Designing a nanobody against an MmcQ/YjbR family protein

How does a binder hold on to a surface where oily and charged side chains lie side by side? This site on an MmcQ/YjbR family DNA-binding protein from Eubacteriales is mostly helical, and it mixes aromatic and aliphatic residues with several acidic ones. Covering nonpolar groups is generally favorable, but taking water away from a carboxylate has a cost unless something replaces it. Every structure and every effect on binding described here is computed, and none has been measured.

The target sequence is: MSYKDDIHKFIKENYNIEADYPWEKTPDYSVFRHNHNKKWFALVMNIEKKRLNIDVEENIDIINLKCPPELIGSLRSKKGILPAYHMNKEHWITVLLDGTYPLENIYDLIEISYDLTK

The starting nanobody is: ELQLVESGGGLVQAGGSLTVSCAASGFNINYFIMGWSRQAPGKERELVAYITSDGITNYEDTVKGRFTISRDNAKNTLYLQMNSLKPEDTAMYYCARKFGVLGVTWYWGQGTQVTVSG

Predicted complex (target, then binder):
């Protein structure tokens, strides 16, 4: 199961922002950015679990979110939160969208990322 | 920005009923864990009920069977129906939203006073 569609709906309903799909080679990868400054606040991707150092041959949906650097240590201690995939690990985190981390708390993290990038 | 405004408090006789309301703005309540807490003079604040984003409810033991938490997502409003009121239910009642990413913290409003006489 995946929260991918829940994330798209939340962002559209609360911020009136549609996903961008900037990569031809991965057309399902989405970026959410502010309309006024074009800064990215969320990226949704489907990647191989081995790229997250999980030794299982299967894919997983993830979201990358910006965070205050002072919160990253405590957030990484939570199940379903990992060091950022392909983003600056001092400012971003990766959250699994498979139900390991609660959906309501993912929405809290999206709000934090959105507010940081205004 | 984010606001929680409680209303509907008042004076009620023991054994009576009262509904308090919480109008939320700045976010959609259907995405978050919402709750009611109360604080009597000289006592610590206590969570009396909460409702999850998928509608699961939980109640503190002393109010079970007497209080009902509910919400109207179209009005972005949270309710607490209080029946069979007792003098020990006298308290300031606060609407609250849970933030789970920074540990357990709650954002709550200014409160509405419920006073049970008799």
């Amino acid at each position: 199961m995946s929260y991918k569609d829940d994330i798209h709906k939340f962002i559209k309903e609360n911020y009136n922002i549609e996903a961008d799909y900037p990569w031809e080679k991965t057309p399902d990868y989405s970026v959410f950015r502010h309309n006024h400054n074009k800064k990215w606040f969320a990226l949704v991707m489907n990647i191989e679990k081995k790229r997250l150092n999980i030794d299982v041959e299967e894919n997983i949906d993830i979201i990358n979110l910006k965070c205050p650097p002072e919160l990253i240590g405590s957030l990484r201690s939570k199940k379903g939160i990992l060091p950022a995939y392909h983003m600056n690990k001092e400012h971003w985190i990766t959250v699994l969208l498979d139900g390991t981390y609660p959906l309501e708390n993912i929405y809290d993290l999206i709000e934090i990322s959105y507010d940081l990038t205004k | 920005e984010l606001q929680l405004v409680e209303s509907g408090g008042g004076l009620v006789q023991a054994g009576g009923s009262l509904t308090v309301s919480c109008a939320a703005s700045g976010f959609n309540i259907n995405y978050f864990i919402m709750g009611w807490s109360r604080q009597a003079p000289g006592k610590e604040r206590e969570l009396v009920a909460y409702i999850t984003s998928d509608g699961i409810t939980n109640y503190e033991d002393t109010v079970k069977g007497r209080f009902t938490i509910s919400r109207d997502n179209a009005k972005n409003t949270l309710y607490l129906q209080m029946n069979s009121l007792k003098p020990e239910d006298t308290a300031m009642y606060y609407c609250a939203r849970k933030f789970g990413v920074l540990g357990v913290t709650w954002y709550w409003g200014q409160g509405t006073q419920v006073t049970v006489s008799g």

Residues are numbered sequentially along each chain, not by an antibody scheme, and CDR1, CDR2 and CDR3 are the nanobody's binding loops. Each mutant is made from, and compared with, the best design so far, called the parent.

1. What happens when Y31Q puts a flexible amide in place of an aromatic ring in CDR1? Predicted binding is much weaker. In the parent, Y31 lies against the target's F10 and Y107 and hydrogen bonds to its E13. The mutant cannot be placed on the target with confidence. Glutamine can still form hydrogen bonds, so the missing ring is the likelier cause.

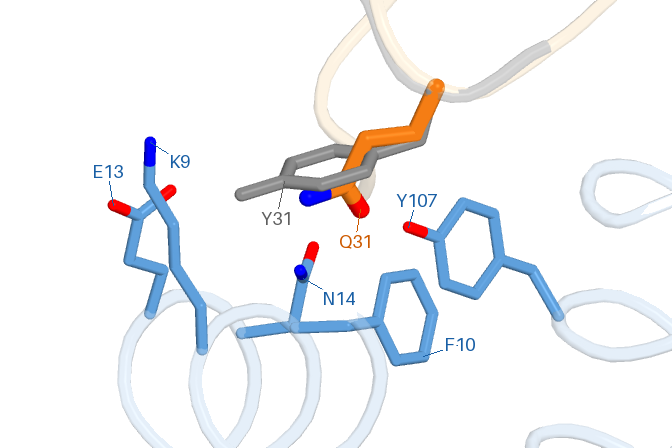
Y31Q is laid onto the parent's pose, with the old side chain in gray, the new one in orange, and target residues K9, F10, E13, N14 and Y107 in blue. Here and below, any dashes link polar atoms that lie close in one sampled model; the discussion ignores those that don't recur across predictions.

2. What does F32Y do by adding a hydroxyl to the next ring in CDR1? It makes predicted binding much weaker. The parent's F32 rests on the target's F10 and Y107, whereas the mutant has no reliable bound position. The hydroxyl may lack room, or it may be buried without a partner.

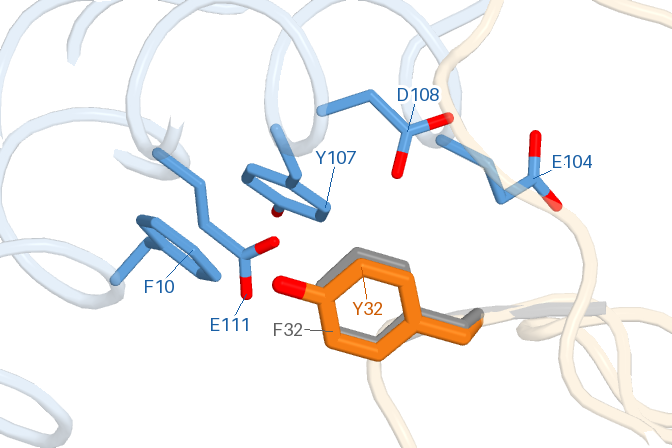
F32Y is overlaid on the parent's pose beside target residues F10, E104, Y107, D108 and E111.

3. How does N28R, which brings a long, positive side chain to CDR1, compare? Predicted binding is stronger, and this mutant becomes the parent. N28 makes a hydrogen bond to the target's N14, while R28 lies along that residue and shares a backbone hydrogen bond with it. Elsewhere, the binder's Y31 gains packing against target E13, and its L102 leaves target L71. The longer chain probably covers more surface, and its charge may suit the nearby E13.

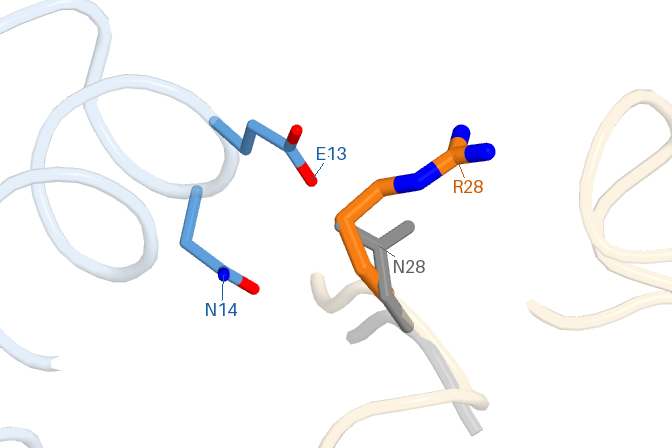
N28R is shown with target residues E13 and N14.

4. What comes of removing a hydroxyl from CDR1 with Y31F? The result is stronger predicted binding, so the mutation is carried forward alongside N28R. The hydrogen bond to target E13 disappears, but the ring still touches the target's F10, E13 and Y107 and now meets its K9 too. That bond apparently adds little, perhaps because an exposed glutamate is served just as well by water.

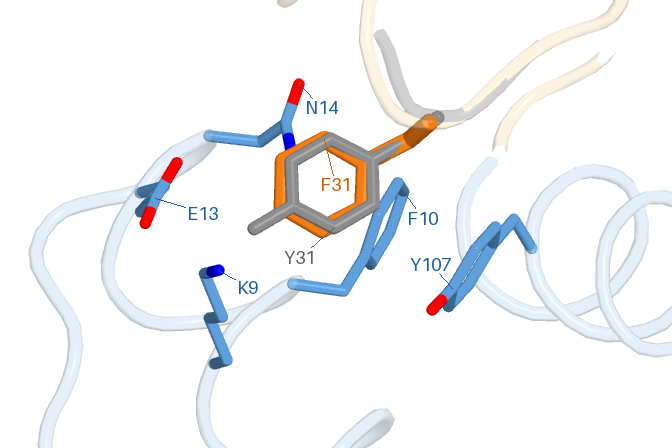
Y31F is shown among target residues K9, F10, E13, N14 and Y107.

5. How does S53Y, a change from small to bulky in CDR2, fare? Binding is predicted to be weaker. S53 both touches the target's E104 and hydrogen bonds to it, while Y53 keeps only the packing. The binder's R28 also loses a contact with target E13 that it has in this parent. Tyrosine carries its hydroxyl much farther from the backbone, probably too far to replace serine's.

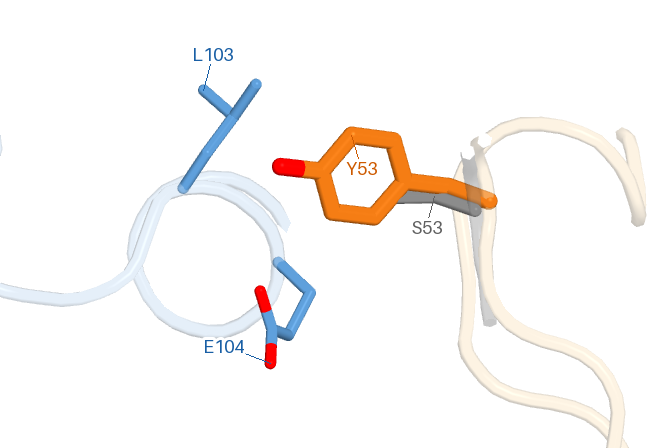
S53Y appears next to target residues L103 and E104.

6. Does R28K, which exchanges one positive CDR1 residue for another, make a difference? Predicted binding is about the same, and the parent keeps R28. Lysine retains the packing and the backbone hydrogen bond with target N14 but gives up arginine's contact with target E13. This suggests that a long, positive side chain is enough, without directly touching the glutamate.

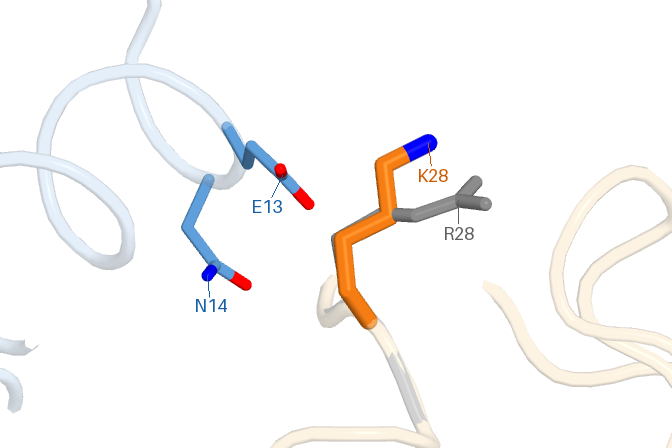
R28K is drawn with target residues E13 and N14.

7. What follows when F31M swaps a CDR1 ring for a flexible nonpolar chain? Predicted binding becomes far weaker. M31 reaches the same target residues as F31, namely K9, F10, E13 and Y107, so the contacts do not explain the loss. One possibility is that a flat, rigid ring fits the target's aromatic residues more closely and gives up less freedom on binding.

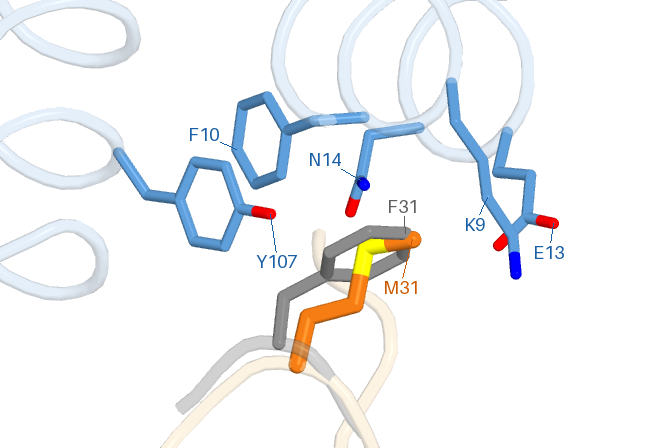
F31M is seen against target residues K9, F10, E13, N14 and Y107.

8. And if F31G removes that side chain altogether? Again, predicted binding is much weaker. Glycine has nothing to lay against the target's K9, F10, E13 and Y107, and no dependable model of the complex emerges. Besides leaving this patch uncovered, it may make CDR1 more flexible.

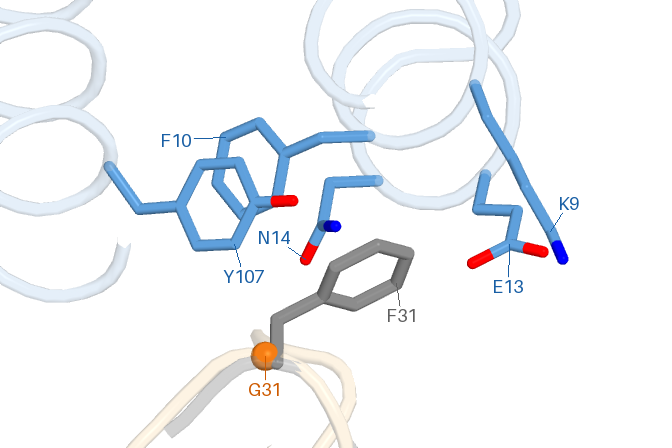
F31G is shown with target residues K9, F10, E13, N14 and Y107.

9. What is the effect of G100K, which adds a positive side chain to CDR3? It leaves predicted binding essentially unchanged, and G100 stays. The glycine makes backbone hydrogen bonds to the target's N105 and D108. Lysine keeps the bond to D108 and simply leans on N105, while the binder's V101 loses its packing against D108. No salt bridge forms despite the nearby acid, and the gains and losses may cancel.

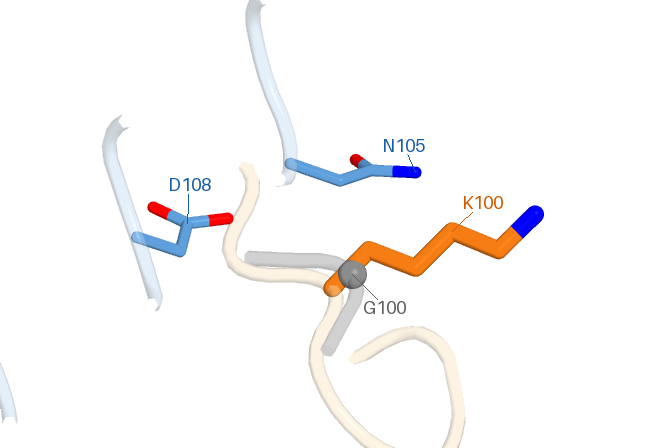
G100K appears beside target residues N105 and D108.

10. Where does F31L, with a branched aliphatic side chain in CDR1, stand? Its predicted binding is far weaker than the parent's. The ring's contacts with target K9, F10, E13 and Y107 give way to a complex too uncertain to interpret. Taken with methionine, leucine suggests that being hydrophobic is not enough here and that aromatic shape matters.

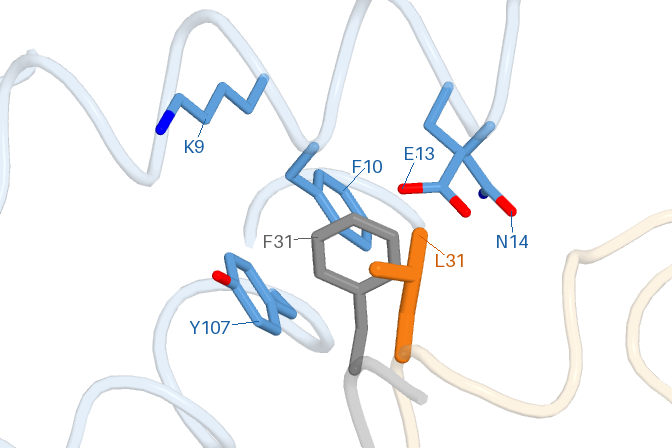
F31L is drawn among target residues K9, F10, E13, N14 and Y107.

11. What happens when R97I turns a charged CDR3 residue into a nonpolar one? Much weaker binding is predicted. R97 forms salt bridges with the target's D108 and E111, which lie about a helical turn apart, and the mutant finds no convincing position on the target. Isoleucine is short and uncharged, so it presumably leaves these carboxylates without their positive partner.

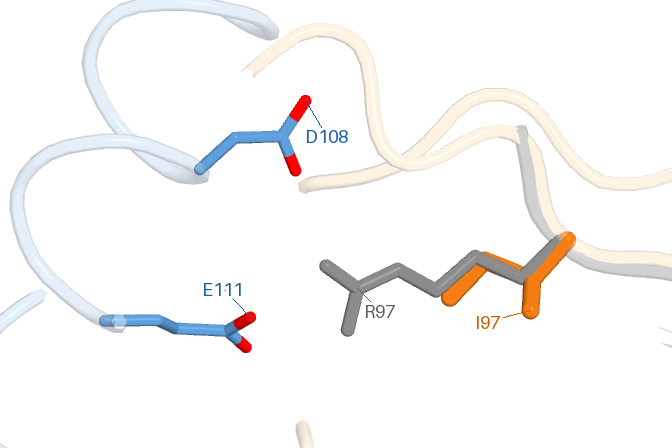
R97I is superimposed on the parent's pose with target residues D108 and E111.

12. How does the design respond to V101Q, a longer and more polar residue in CDR3? Predicted binding weakens sharply. The binder's V101 nestles against target D108 and L109 and makes a backbone hydrogen bond to the target's own Y101. Glutamine still touches D108 and reaches target I112, but it loses both L109 and the hydrogen bond. A compact nonpolar side chain probably suits the leucine better and seats the loop where the backbone bond can form.

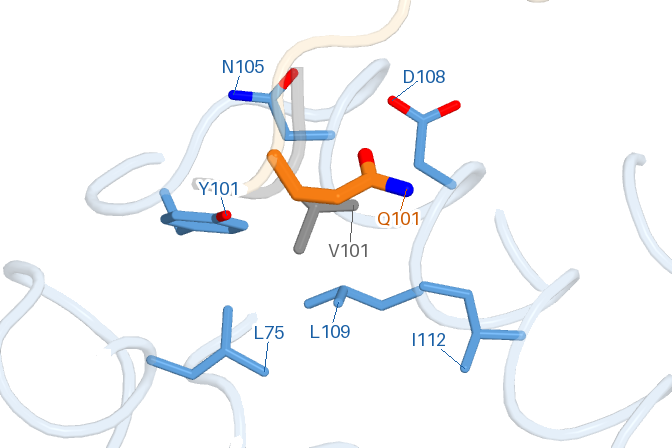
V101Q is shown with target residues L75, Y101, N105, D108, L109 and I112.

13. What does I33T, a smaller and more polar residue in CDR1, bring? Predicted binding is stronger, and the mutation joins N28R/Y31F in the parent. I33 only presses against the target's E104, whereas T33 hydrogen bonds to it through both backbone and side chain. The binder's F32 also gains contact with E104. Threonine keeps isoleucine's branching near the backbone while offering a hydroxyl, which is likely a better neighbor for a carboxylate.

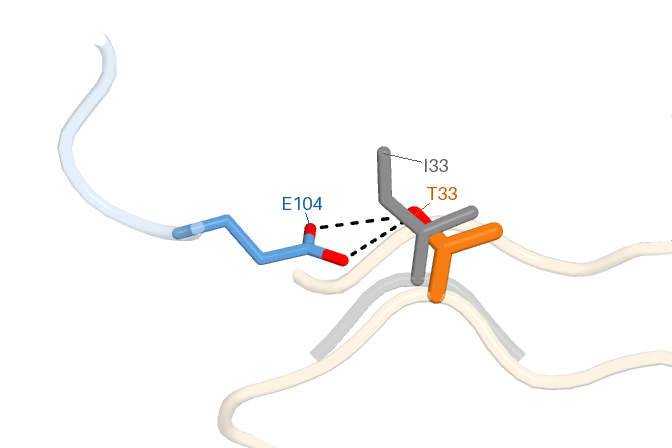
I33T is shown next to target residue E104.

14. What changes when F99R replaces a CDR3 ring with a positive side chain? Predicted binding holds about level, so F99 remains. The phenylalanine only grazes target D108, and arginine likewise just brushes the target's D108 and I112 without forming a salt bridge. Meanwhile, the binder's V101 gains contact with I112, and its L102 loses a backbone hydrogen bond to target K78. Position 99 seems too peripheral for either side chain to contribute much.

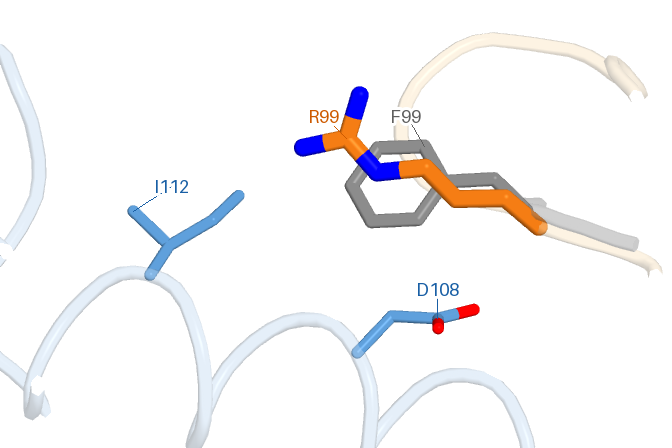
F99R appears with target residues D108 and I112.

15. How does T33P, which locks part of the CDR1 backbone into a ring, turn out? It gives weaker predicted binding. P33 touches target E104 but makes neither of threonine's hydrogen bonds, and the binder's F32 loses its contact with that glutamate. Proline has no hydroxyl and no backbone NH, which supports the idea that this position benefits from donating hydrogen bonds.

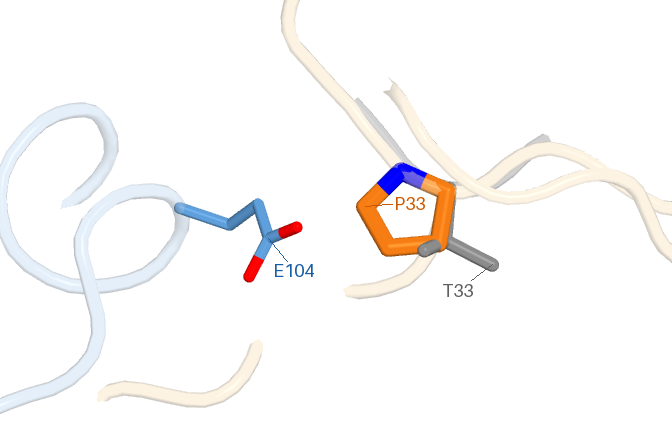
T33P is drawn beside target residue E104.

16. What results from placing an aromatic side chain in CDR1 with R28Y? Predicted binding is far weaker. Y28 still lies against target N14, but the backbone hydrogen bond to it and the contact with target E13 are gone. The binder's F31 also loses touch with target K9. Since lysine gives up the E13 contact at no evident cost, the likelier causes are the lost hydrogen bond, the lost charge or a shift of the loop around the bulky ring.

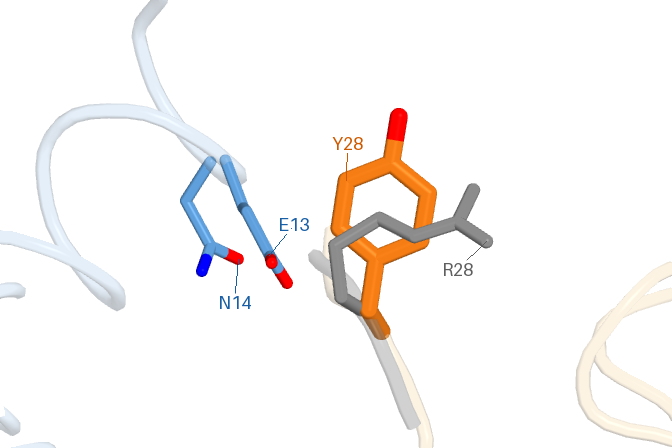
R28Y is seen with target residues E13 and N14.

17. Does it matter if L102I moves the branch point of a CDR3 side chain? There is no appreciable change in predicted binding, and L102 is retained. Leucine and isoleucine each sit against the target's S74 and L75 and make a backbone hydrogen bond to its K78. This part of the site appears to accept either aliphatic shape.

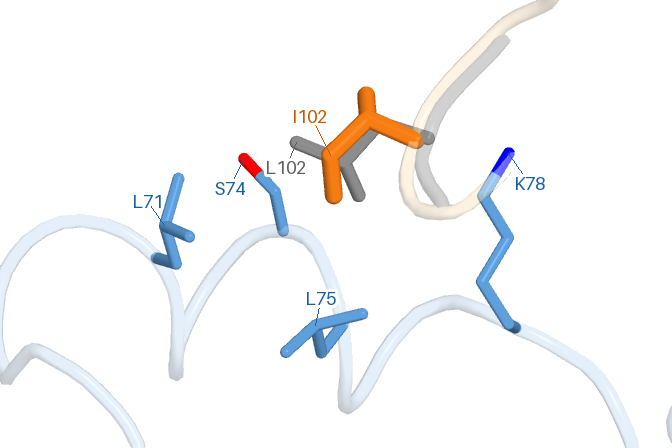
L102I is shown among target residues L71, S74, L75 and K78.

The best design overall is N28R/Y31F/I33T, with all of its mutations in CDR1. Its predicted binding is much stronger than that of the starting nanobody, and its interface is modelled with confidence.

Its sequence is: ELQLVESGGGLVQAGGSLTVSCAASGFRINFFTMGWSRQAPGKERELVAYITSDGITNYEDTVKGRFTISRDNAKNTLYLQMNSLKPEDTAMYYCARKFGVLGVTWYWGQGTQVTVSG

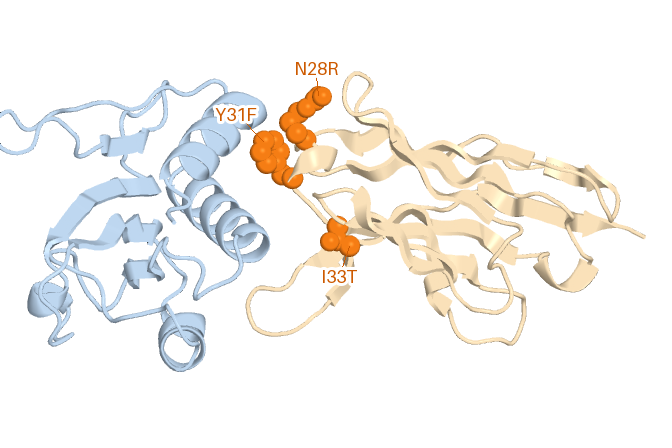
The whole final complex is shown with the target in pale blue, the binder in pale orange and the side chains that differ from the start as orange spheres.

What, then, does this target want from a binder? In CDR1, the predictions favor phenylalanine at binder positions 31 and 32, against the target's F10 and Y107. They also favor a long, positive residue at 28, either arginine or lysine, beside target N14. For the target's E104, they prefer small hydrogen bond donors, with threonine at binder position 33 and serine at 53 in CDR2.

In CDR3, the predictions favor arginine at 97 to pair with target D108 and E111, and a compact nonpolar valine at 101 against target L109. Binder positions 99, 100 and 102 tolerate the substitutions tried, although extra positive charge at 99 or 100 brings no predicted gain. The changes they weigh against are a nonaromatic residue at 31, tyrosine at 28, 32 or 53, proline at 33, a nonpolar replacement for the charge at 97, and a longer polar side chain at 101.